# Reshaping a helical minibinder against a bacterial GAF domain-containing protein

A phenylalanine on one of the target's helices stood out at this site, with a tyrosine beside it and several basic residues nearby. The target was a bacterial GAF domain-containing protein, possibly represented by just one domain, and its partner was a 68-residue minibinder. All structures and effects on binding described here were computed, not measured.

Target sequence: MGEKNDIKSINEDIARRFSSIADKLKQASNIVDLLETLLDEVENKFHVPFVWFSFIEDEKNAPIIRNIASSDKLKIRLNLISRTSLEKLVLGEPKPVLINKTLKPYYKLFPERKKYFVKSMAIVPLQIKNEIIGSWNNGDVSAERYSPDMDTYFLQKCAQLISMRLAEFTASSG

Starting binder: SAEEELLIKNAKVIIKAIKDAKRTGEFKEPEFQKNARDFLSDLLNFYEKNGGSEEYLALIKEIKELIK

Structure prediction before any mutation:
């Protein structure tokens, strides 16, 4: 009896939480504003200890990388990675990867020295035109924050919105 | 500065992690020790180049005591 109502309530809760973050991301005026807003929401409202970005270092990402480098807050959270390395880590899929064991293969995603206390992480791929261009990465010193069996629906919805906004900002500059 | 603010934030998280590691015994592992000293080195290098707030210095001191 309550099982069907519980599922509906859970879906409504997820939609409400996404709507709150989505409203702020939709109001962003440029790449820096978008990513700084994401950073502030995740670190301060959801209390995620470590939030950073990995972007594929190639010419088509240059506008994104240049904008990130112009922000004092974002540039210290930027990791540059090869396409081959990133695609191997996320298996070419735009689906979030949650890890709380055997983190060593994922150390390529970390800026220098950030790896040293992370015990769980969420790697959230970002796409433009169905091509992975980077990842939004989240980490904690607790192995319990990101377990591989956890639902990734919210992370996927946020990634889709962020990716859409990045595509808009890079298309308008081209 | 945004870099100092991030280092302060990270230091607070890492202090908690060190205290927990002392409780669980993980602190004695060589990799944990190296990681803690590498982070302290990052804090000291930033301070040498840029200075830092009283809060920043207090965190350096606390980490030094914890890994002593």
């Amino acid at each position: 009896m309550g099982e069907k109502n519980d599922i509906k309530s859970i879906n409504e809760d997820i939609a409400r939480r996404f709507s709150s973050i989505a409203d702020k991301l939709k109001q962003a005026s440029n790449i820096v504003d978008l990513l700084e807003t994401l950073l502030d929401e995740v670190e301060n409202k959801f209390h995620v200890p470590f939030v950073w970005f990995s972007f594929i270092e190639d010419e088509k990402n240059a506008p994104i990388i240049r904008n990130i480098a112009s922000s004092d807050k974002l540039k210290i959270r930027l990791n540059l990675i090869s396409r081959t390395s990133l695609e191997k880590l996320v298996l070419g899929e735009p689906k979030p990867v949650l890890i709380n064991k055997t983190l060593k293969p994922y150390y390529k995603l970390f800026p220098e020295r950030k790896k040293y206390f992370v015990k769980s992480m969420a790697i959230v791929p970002l796409q433009i035109k169905n091509e992975i261009i980077g990842s939004w990465n989240n980490g904690d010193v607790s192995a319990e924050r990101y377990s591989p069996d956890m639902d990734t629906y919210f992370l996927q919805k946020c990634a889709q919105l962020i990716s859409m906004r990045l595509a808009e900002f890079t298309a308008s500059s081209g | 500065s945004a870099e100092e603010e991030l280092l302060i934030k990270n230091a607070k998280v890492i202090i908690k992690a060190i205290k927990d590691a002392k409780r669980t015994g993980e602190f004695k592992e060589p990799e944990f020790q190296k990681n803690a000293r590498d982070f302290l080195s990052d804090l000291l290098n930033f301070y040498e180049k840029n200075g830092g707030s009283e809060e920043y210095l207090a965190l350096i001191k606390e980490i030094k005591e914890l890994i002593k």

In the starting model, that phenylalanine, F117, lay against I14 from the binder's first helix and F32, N35 and A36 from its second. The first helix also ran across the target's surface, placing A2 on D72 and K73, L6 on I76 and R77, and V13 on P49, F50 and V141. In a binder loop, E26 formed a salt bridge with target K119.

## L6G/F32H/A36G

The L6G/F32H/A36G variant was predicted to be very harmful relative to the start. Binder L6 had rested on target I76 and R77, and F32 and A36 on target F117, but the variant could not be placed reliably. Glycine removes packing surface and destabilizes helices, while histidine is more polar than phenylalanine, so any of the replacements could have contributed.

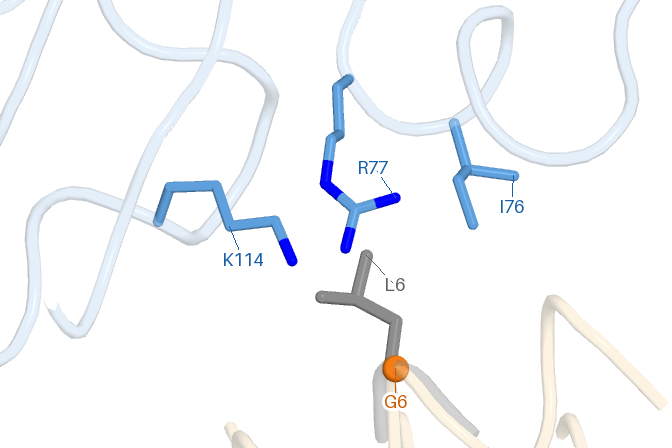
L6G near target I76, R77 and K114, with the variant laid onto the earlier pose, the old side chain gray, the new one orange and target residues blue. In every panel, a dashed line is a polar contact in that particular model; the description keeps to bonds found in a majority of the models.

## F32Y

On its own, F32Y was predicted to be helpful, and it became the running best. The tyrosine, in the second helix, lay against target F117 as the phenylalanine had. It preserved the aromatic pairing while adding a hydroxyl, although no new contact explained the gain.

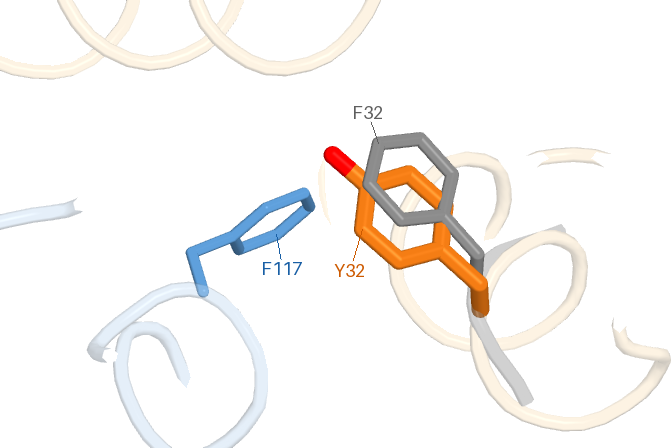
F32Y beside target F117.

## E3W/V13F/A36W

Added to the F32Y design, E3W/V13F/A36W was predicted to do severe harm. Binder E3 had only grazed target I76 and R113, whereas V13 sat against target P49, F50 and V141, and A36 against F117. No dependable pose emerged afterward. Large rings may have overfilled the two packed positions, though neither was tested alone.

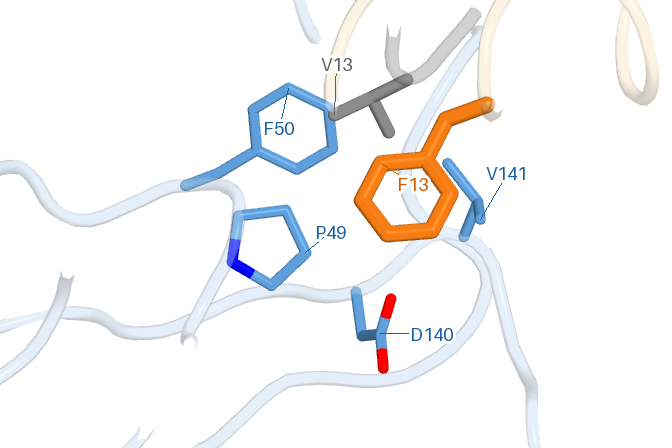
V13F with target P49, F50, D140 and V141.

## L7I/V13T/D42G

The prediction for L7I/V13T/D42G was harmful, though less drastically so. Threonine at binder position 13 kept target P49 and V141 but lost F50. Target R113, brushed by binder L7 and packed against D42, had no stable contact with either replacement. A hydroxyl on a nonpolar patch, the lost R113 contacts and a glycine in the second helix were all plausible costs.

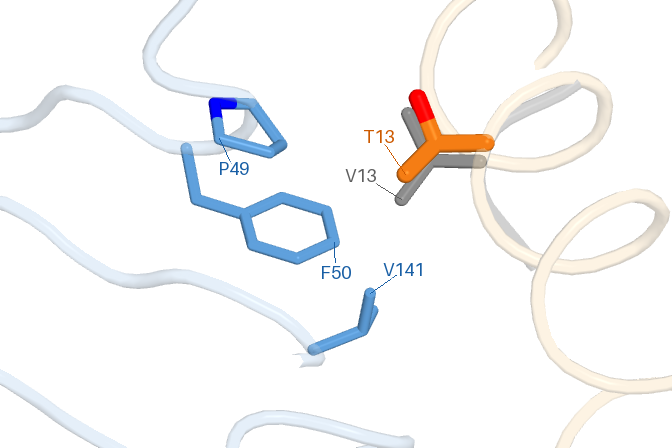
V13T with target P49, F50 and V141.

## A2E/K9V/I18W

A2E/K9V/I18W, all in the first helix, came out as strongly harmful in the prediction. Binder A2 had touched target D72, K9 had paired with target E43 while lying near the like-charged R77, and I18 had no regular partner. The variant's placement was uncertain. Putting an acid beside D72 and removing the salt bridge could both have hurt.

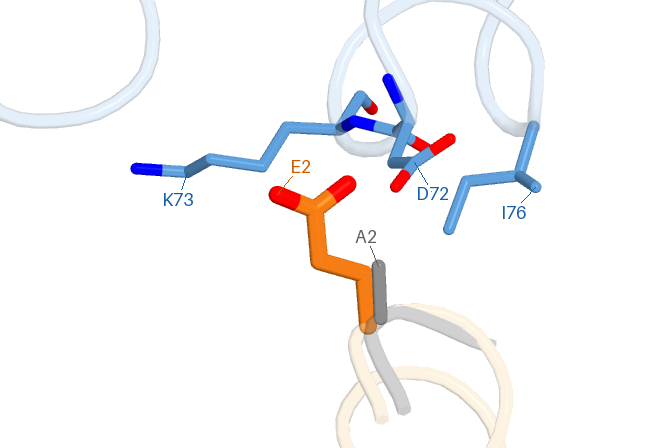
A2E near target D72, K73 and I76, with the variant superposed on the earlier pose.

## E3K/E26R/E31M

Replacing three glutamates in E3K/E26R/E31M was predicted to be very harmful. Binder K3 gained a salt bridge with target E112, and position 31 made no lasting contact before or after. In the loop, however, the salt bridge from E26 to target K119 gave way to an arginine near that same lysine. Turning attraction into repulsion seemed the likeliest cause, though it was not isolated.

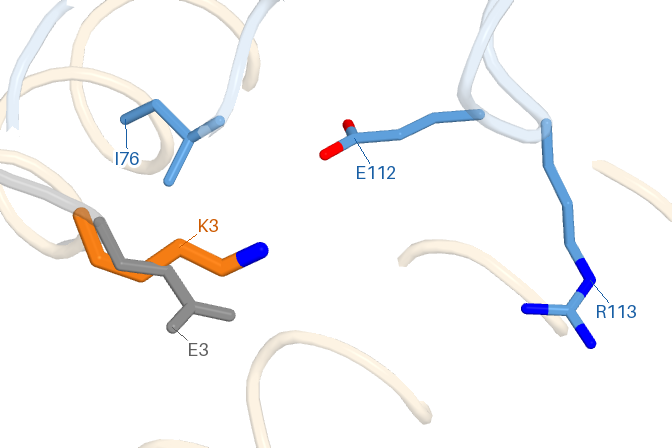
E3K with target I76, E112 and R113.

## A2G/K9R/D42S

A2G/K9R/D42S was also computed to be highly harmful. Binder R9 kept the salt bridge with target E43, packed against E43 and P49, and hydrogen-bonded to the backbone of V48 and P49. Meanwhile, binder position 2 traded target D72 for a glancing touch on I76, and S42 hardly reached target R113. Those losses may have outweighed anything the arginine offered.

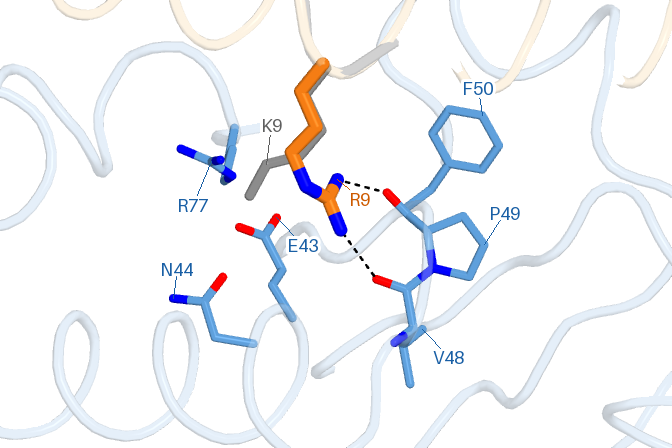
K9R among target E43, N44, V48, P49, F50 and R77.

## L6I/I14K/A17V

Substantial harm was predicted for L6I/I14K/A17V. These first-helix residues had covered target I76 and R77, F117, and V141, respectively, and without them the binder found no convincing orientation. Lysine would bring a charge against the F117 ring, while isoleucine and valine branch close to the backbone and suit helices less well than the residues they replaced. Either effect might have mattered.

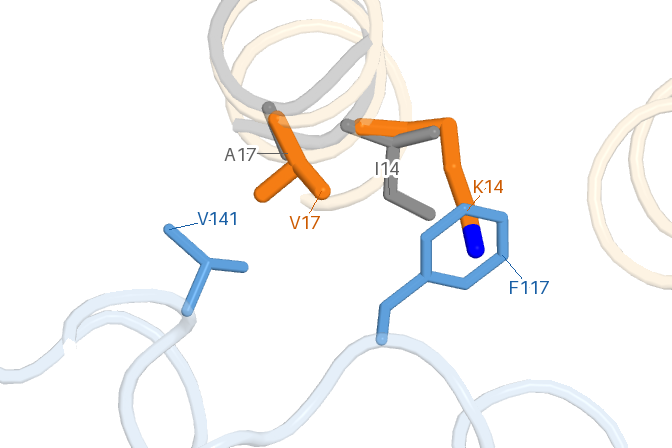
I14K and A17V near target F117 and V141, with the variant overlaid on the earlier pose.

## A2R

The single replacement A2R was predicted to be very harmful. Alanine, at the start of the first helix, had nestled against target D72. Arginine formed no salt bridge with that acid and only skimmed target K73. This suggested that a compact methyl group fitted the target's loop better than a long, charged side chain.

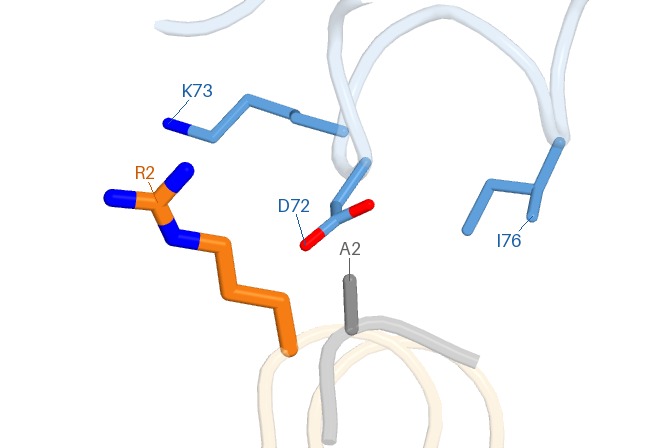
A2R beside target D72, K73 and I76.

## V13A/K16I/N35A

V13A/K16I/N35A was predicted to be helpful and joined F32Y in the running best. Binder A13 retained target P49 and F50 but gave up V141, which I16 now covered from a position where lysine had made no steady contact. A35 lay on target Y116 and F117, as the asparagine had.

Elsewhere, binder A2 picked up target K73, A17 reached target F117, and K9 hydrogen-bonded to target N44. Smaller, helix-favoring side chains may have let the binder settle closer, but no single replacement could be credited.

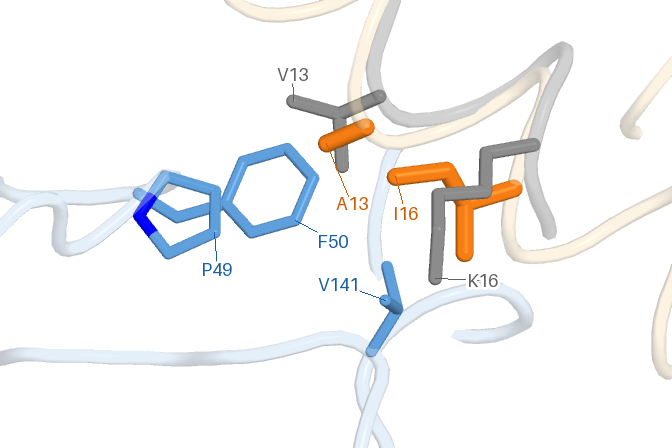
V13A and K16I with target P49, F50 and V141.

## E3W/I14V/E31M

Against the new running best, E3W/I14V/E31M was predicted to be markedly harmful. Binder V14 still met target F117, and M31 still met Y116. The tryptophan packed on target D72 and I76, where glutamate had merely brushed I76, but binder A2 lost D72. The large ring may have displaced the helix tip, and the shorter valine may have covered F117 less well.

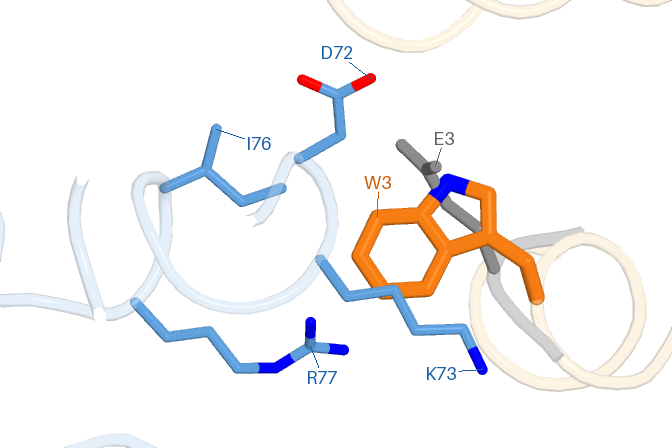
E3W near target D72, K73, I76 and R77, with the old binder laid onto the new pose.

## L43M

L43M was predicted to be harmless, leaving things essentially unchanged, and was not kept. Neither side chain at this second-helix position engaged the target consistently, which fitted a neutral exchange of similar nonpolar residues.

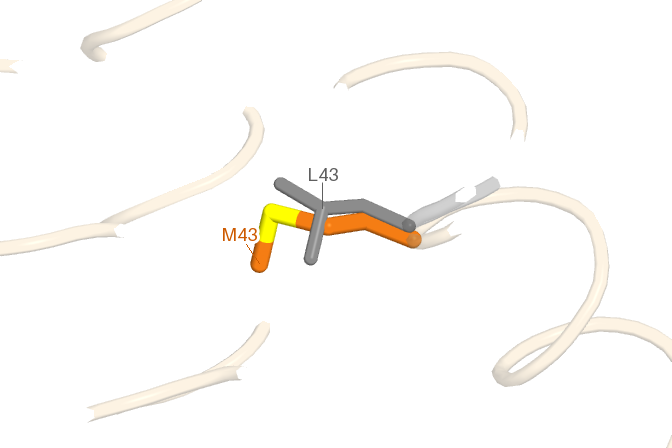
L43M, with no target residue close enough to draw.

## E3K/K9I/K64R

The combination E3K/K9I/K64R was predicted to be helpful, and all three replacements were carried forward. Binder I9 gave up the lysine's hydrogen bond to target N44, kept its packing on E43 and added P49. K3 grazed target I76 as E3 had, and position 64 in the third helix remained without a stable partner.

Nonpolar packing on the proline was an attractive explanation, but it was not isolated, and the similar K9V had belonged to a harmful variant. E3K had itself now appeared in both a harmful and a helpful combination, showing how little a grouped result says about one member.

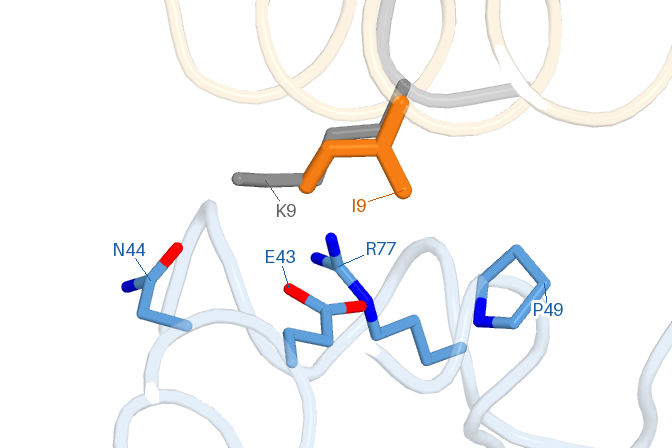
K9I with target E43, N44, P49 and R77.

## A58S

A58S made no appreciable predicted difference to the updated running best and, though harmless, was left behind. This third-helix position had no persistent target contact as either alanine or serine.

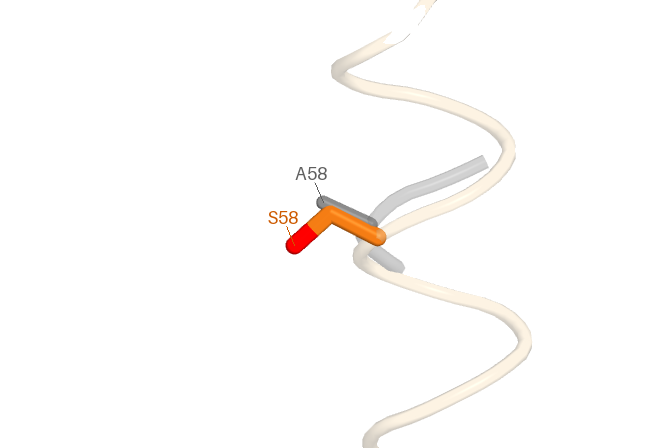
A58S, with no target residue near enough to show.

## D38Q

D38Q, too, was predicted to be harmless, with no gain to carry forward. Aspartate in the second helix had both packed against target R113 and formed a salt bridge with it, while glutamine kept only the packing. That charge pair appeared dispensable, perhaps because binder D42 also paired with R113 in the running best.

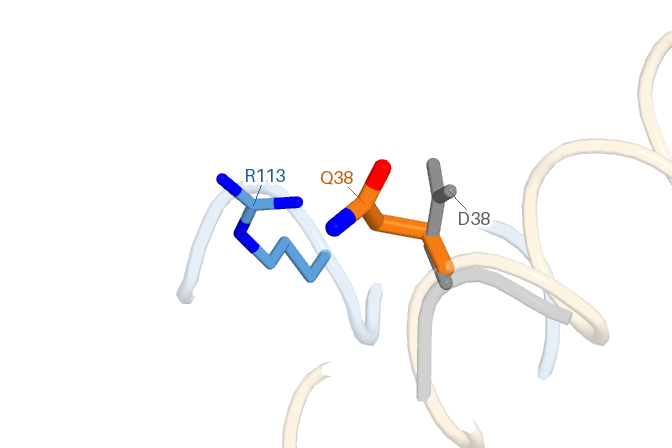
D38Q beside target R113.

## N10D

N10D alone was predicted to be severely harmful. Asparagine in the first helix had packed on target F50 and K114. Aspartate formed a salt bridge with K114 but lost F50, and binder A2 came away from target D72 and K73. Since the side chains are almost the same size, the charge was the probable cause: it may have been costly to bury beside F50, or may have drawn the helix out of position.

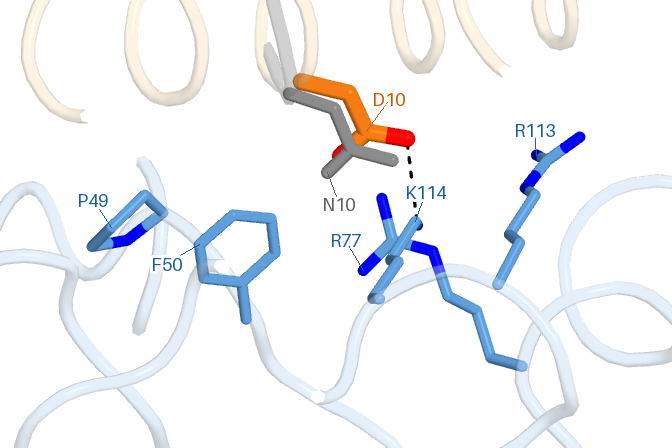
N10D among target P49, F50, R77, R113 and K114.

## I9Y/I14M/E31I

For I9Y/I14M/E31I, the predicted effect was very harmful. Binder I9 had lain on target E43 and P49, I14 on F117, and E31 had packed against and hydrogen-bonded to Y116. The variant had no trustworthy pose. Isoleucine could not supply that side-chain hydrogen bond, and the other replacements may have disturbed the fit of the first helix.

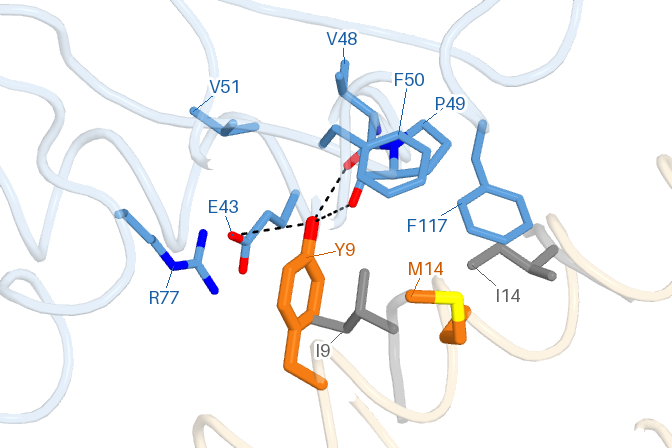
I9Y and I14M with target E43, V48, P49, F50, V51, R77 and F117.

## I9D/N10Q/I14F

I9D/N10Q/I14F was predicted to do great harm and was not adopted. Binder I9 had contacted target E43 and P49, N10 had met F50 and K114, and I14 had met F117, but the new contacts could not be assigned with confidence. Aspartate may have repelled E43, while the larger residues at 10 and 14 may have crowded the interface.

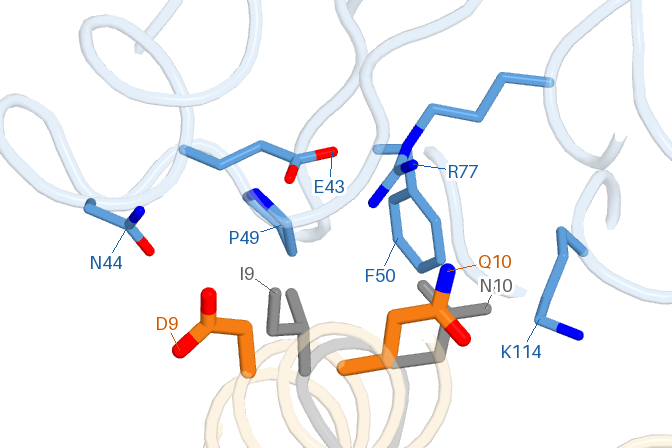
N10Q and I9D with target E43, N44, P49, F50, R77 and K114.

## The resulting design and what the target wants

The best design overall carried E3K/K9I/V13A/K16I/F32Y/N35A/K64R. It was predicted to bind far better than the start, with a confidently modelled interface.

Final binder: SAKEELLIINAKAIIIAIKDAKRTGEFKEPEYQKAARDFLSDLLNFYEKNGGSEEYLALIKEIRELIK

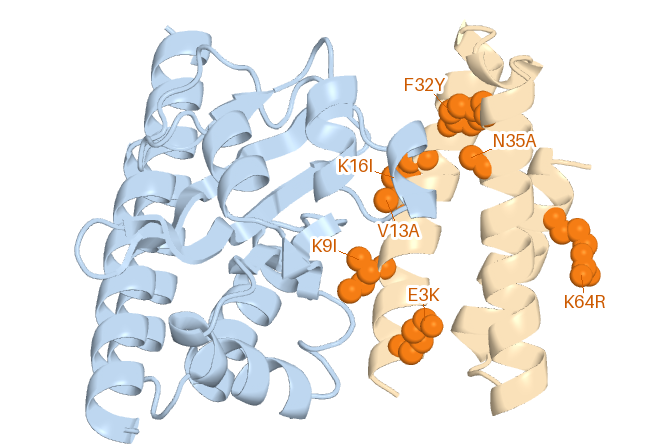
The whole final complex, with the target pale blue, the binder pale orange and side chains that differ from the start as orange spheres.

The predictions favored a largely nonpolar enclosure for target F117, built from binder I14, A17, Y32 and A35, with tyrosine preferred to phenylalanine at 32. Along the first helix, they favored alanine at 2 against target D72 and K73, leucine at 6 on I76 and R77, and neutral asparagine at 10 on F50 and K114. Isoleucine at 9 and alanine at 13 covered target P49, although both were supported only as parts of combinations. Around this core, binder acids met polar target residues: E26 with K119, E31 with Y116, and D38 and D42 with R113, where the charge at 38 was dispensable.

The clearest things to avoid were arginine at binder position 2 and aspartate at 10. Grouped replacements also argued, less directly, against altering L6 or I14, placing large rings at 13 or 36, putting glycine in the contacting helices and reversing the charge at 26. Overall, predicted binding favored a close fit along the first helix, and a new salt bridge did not make up for losing it.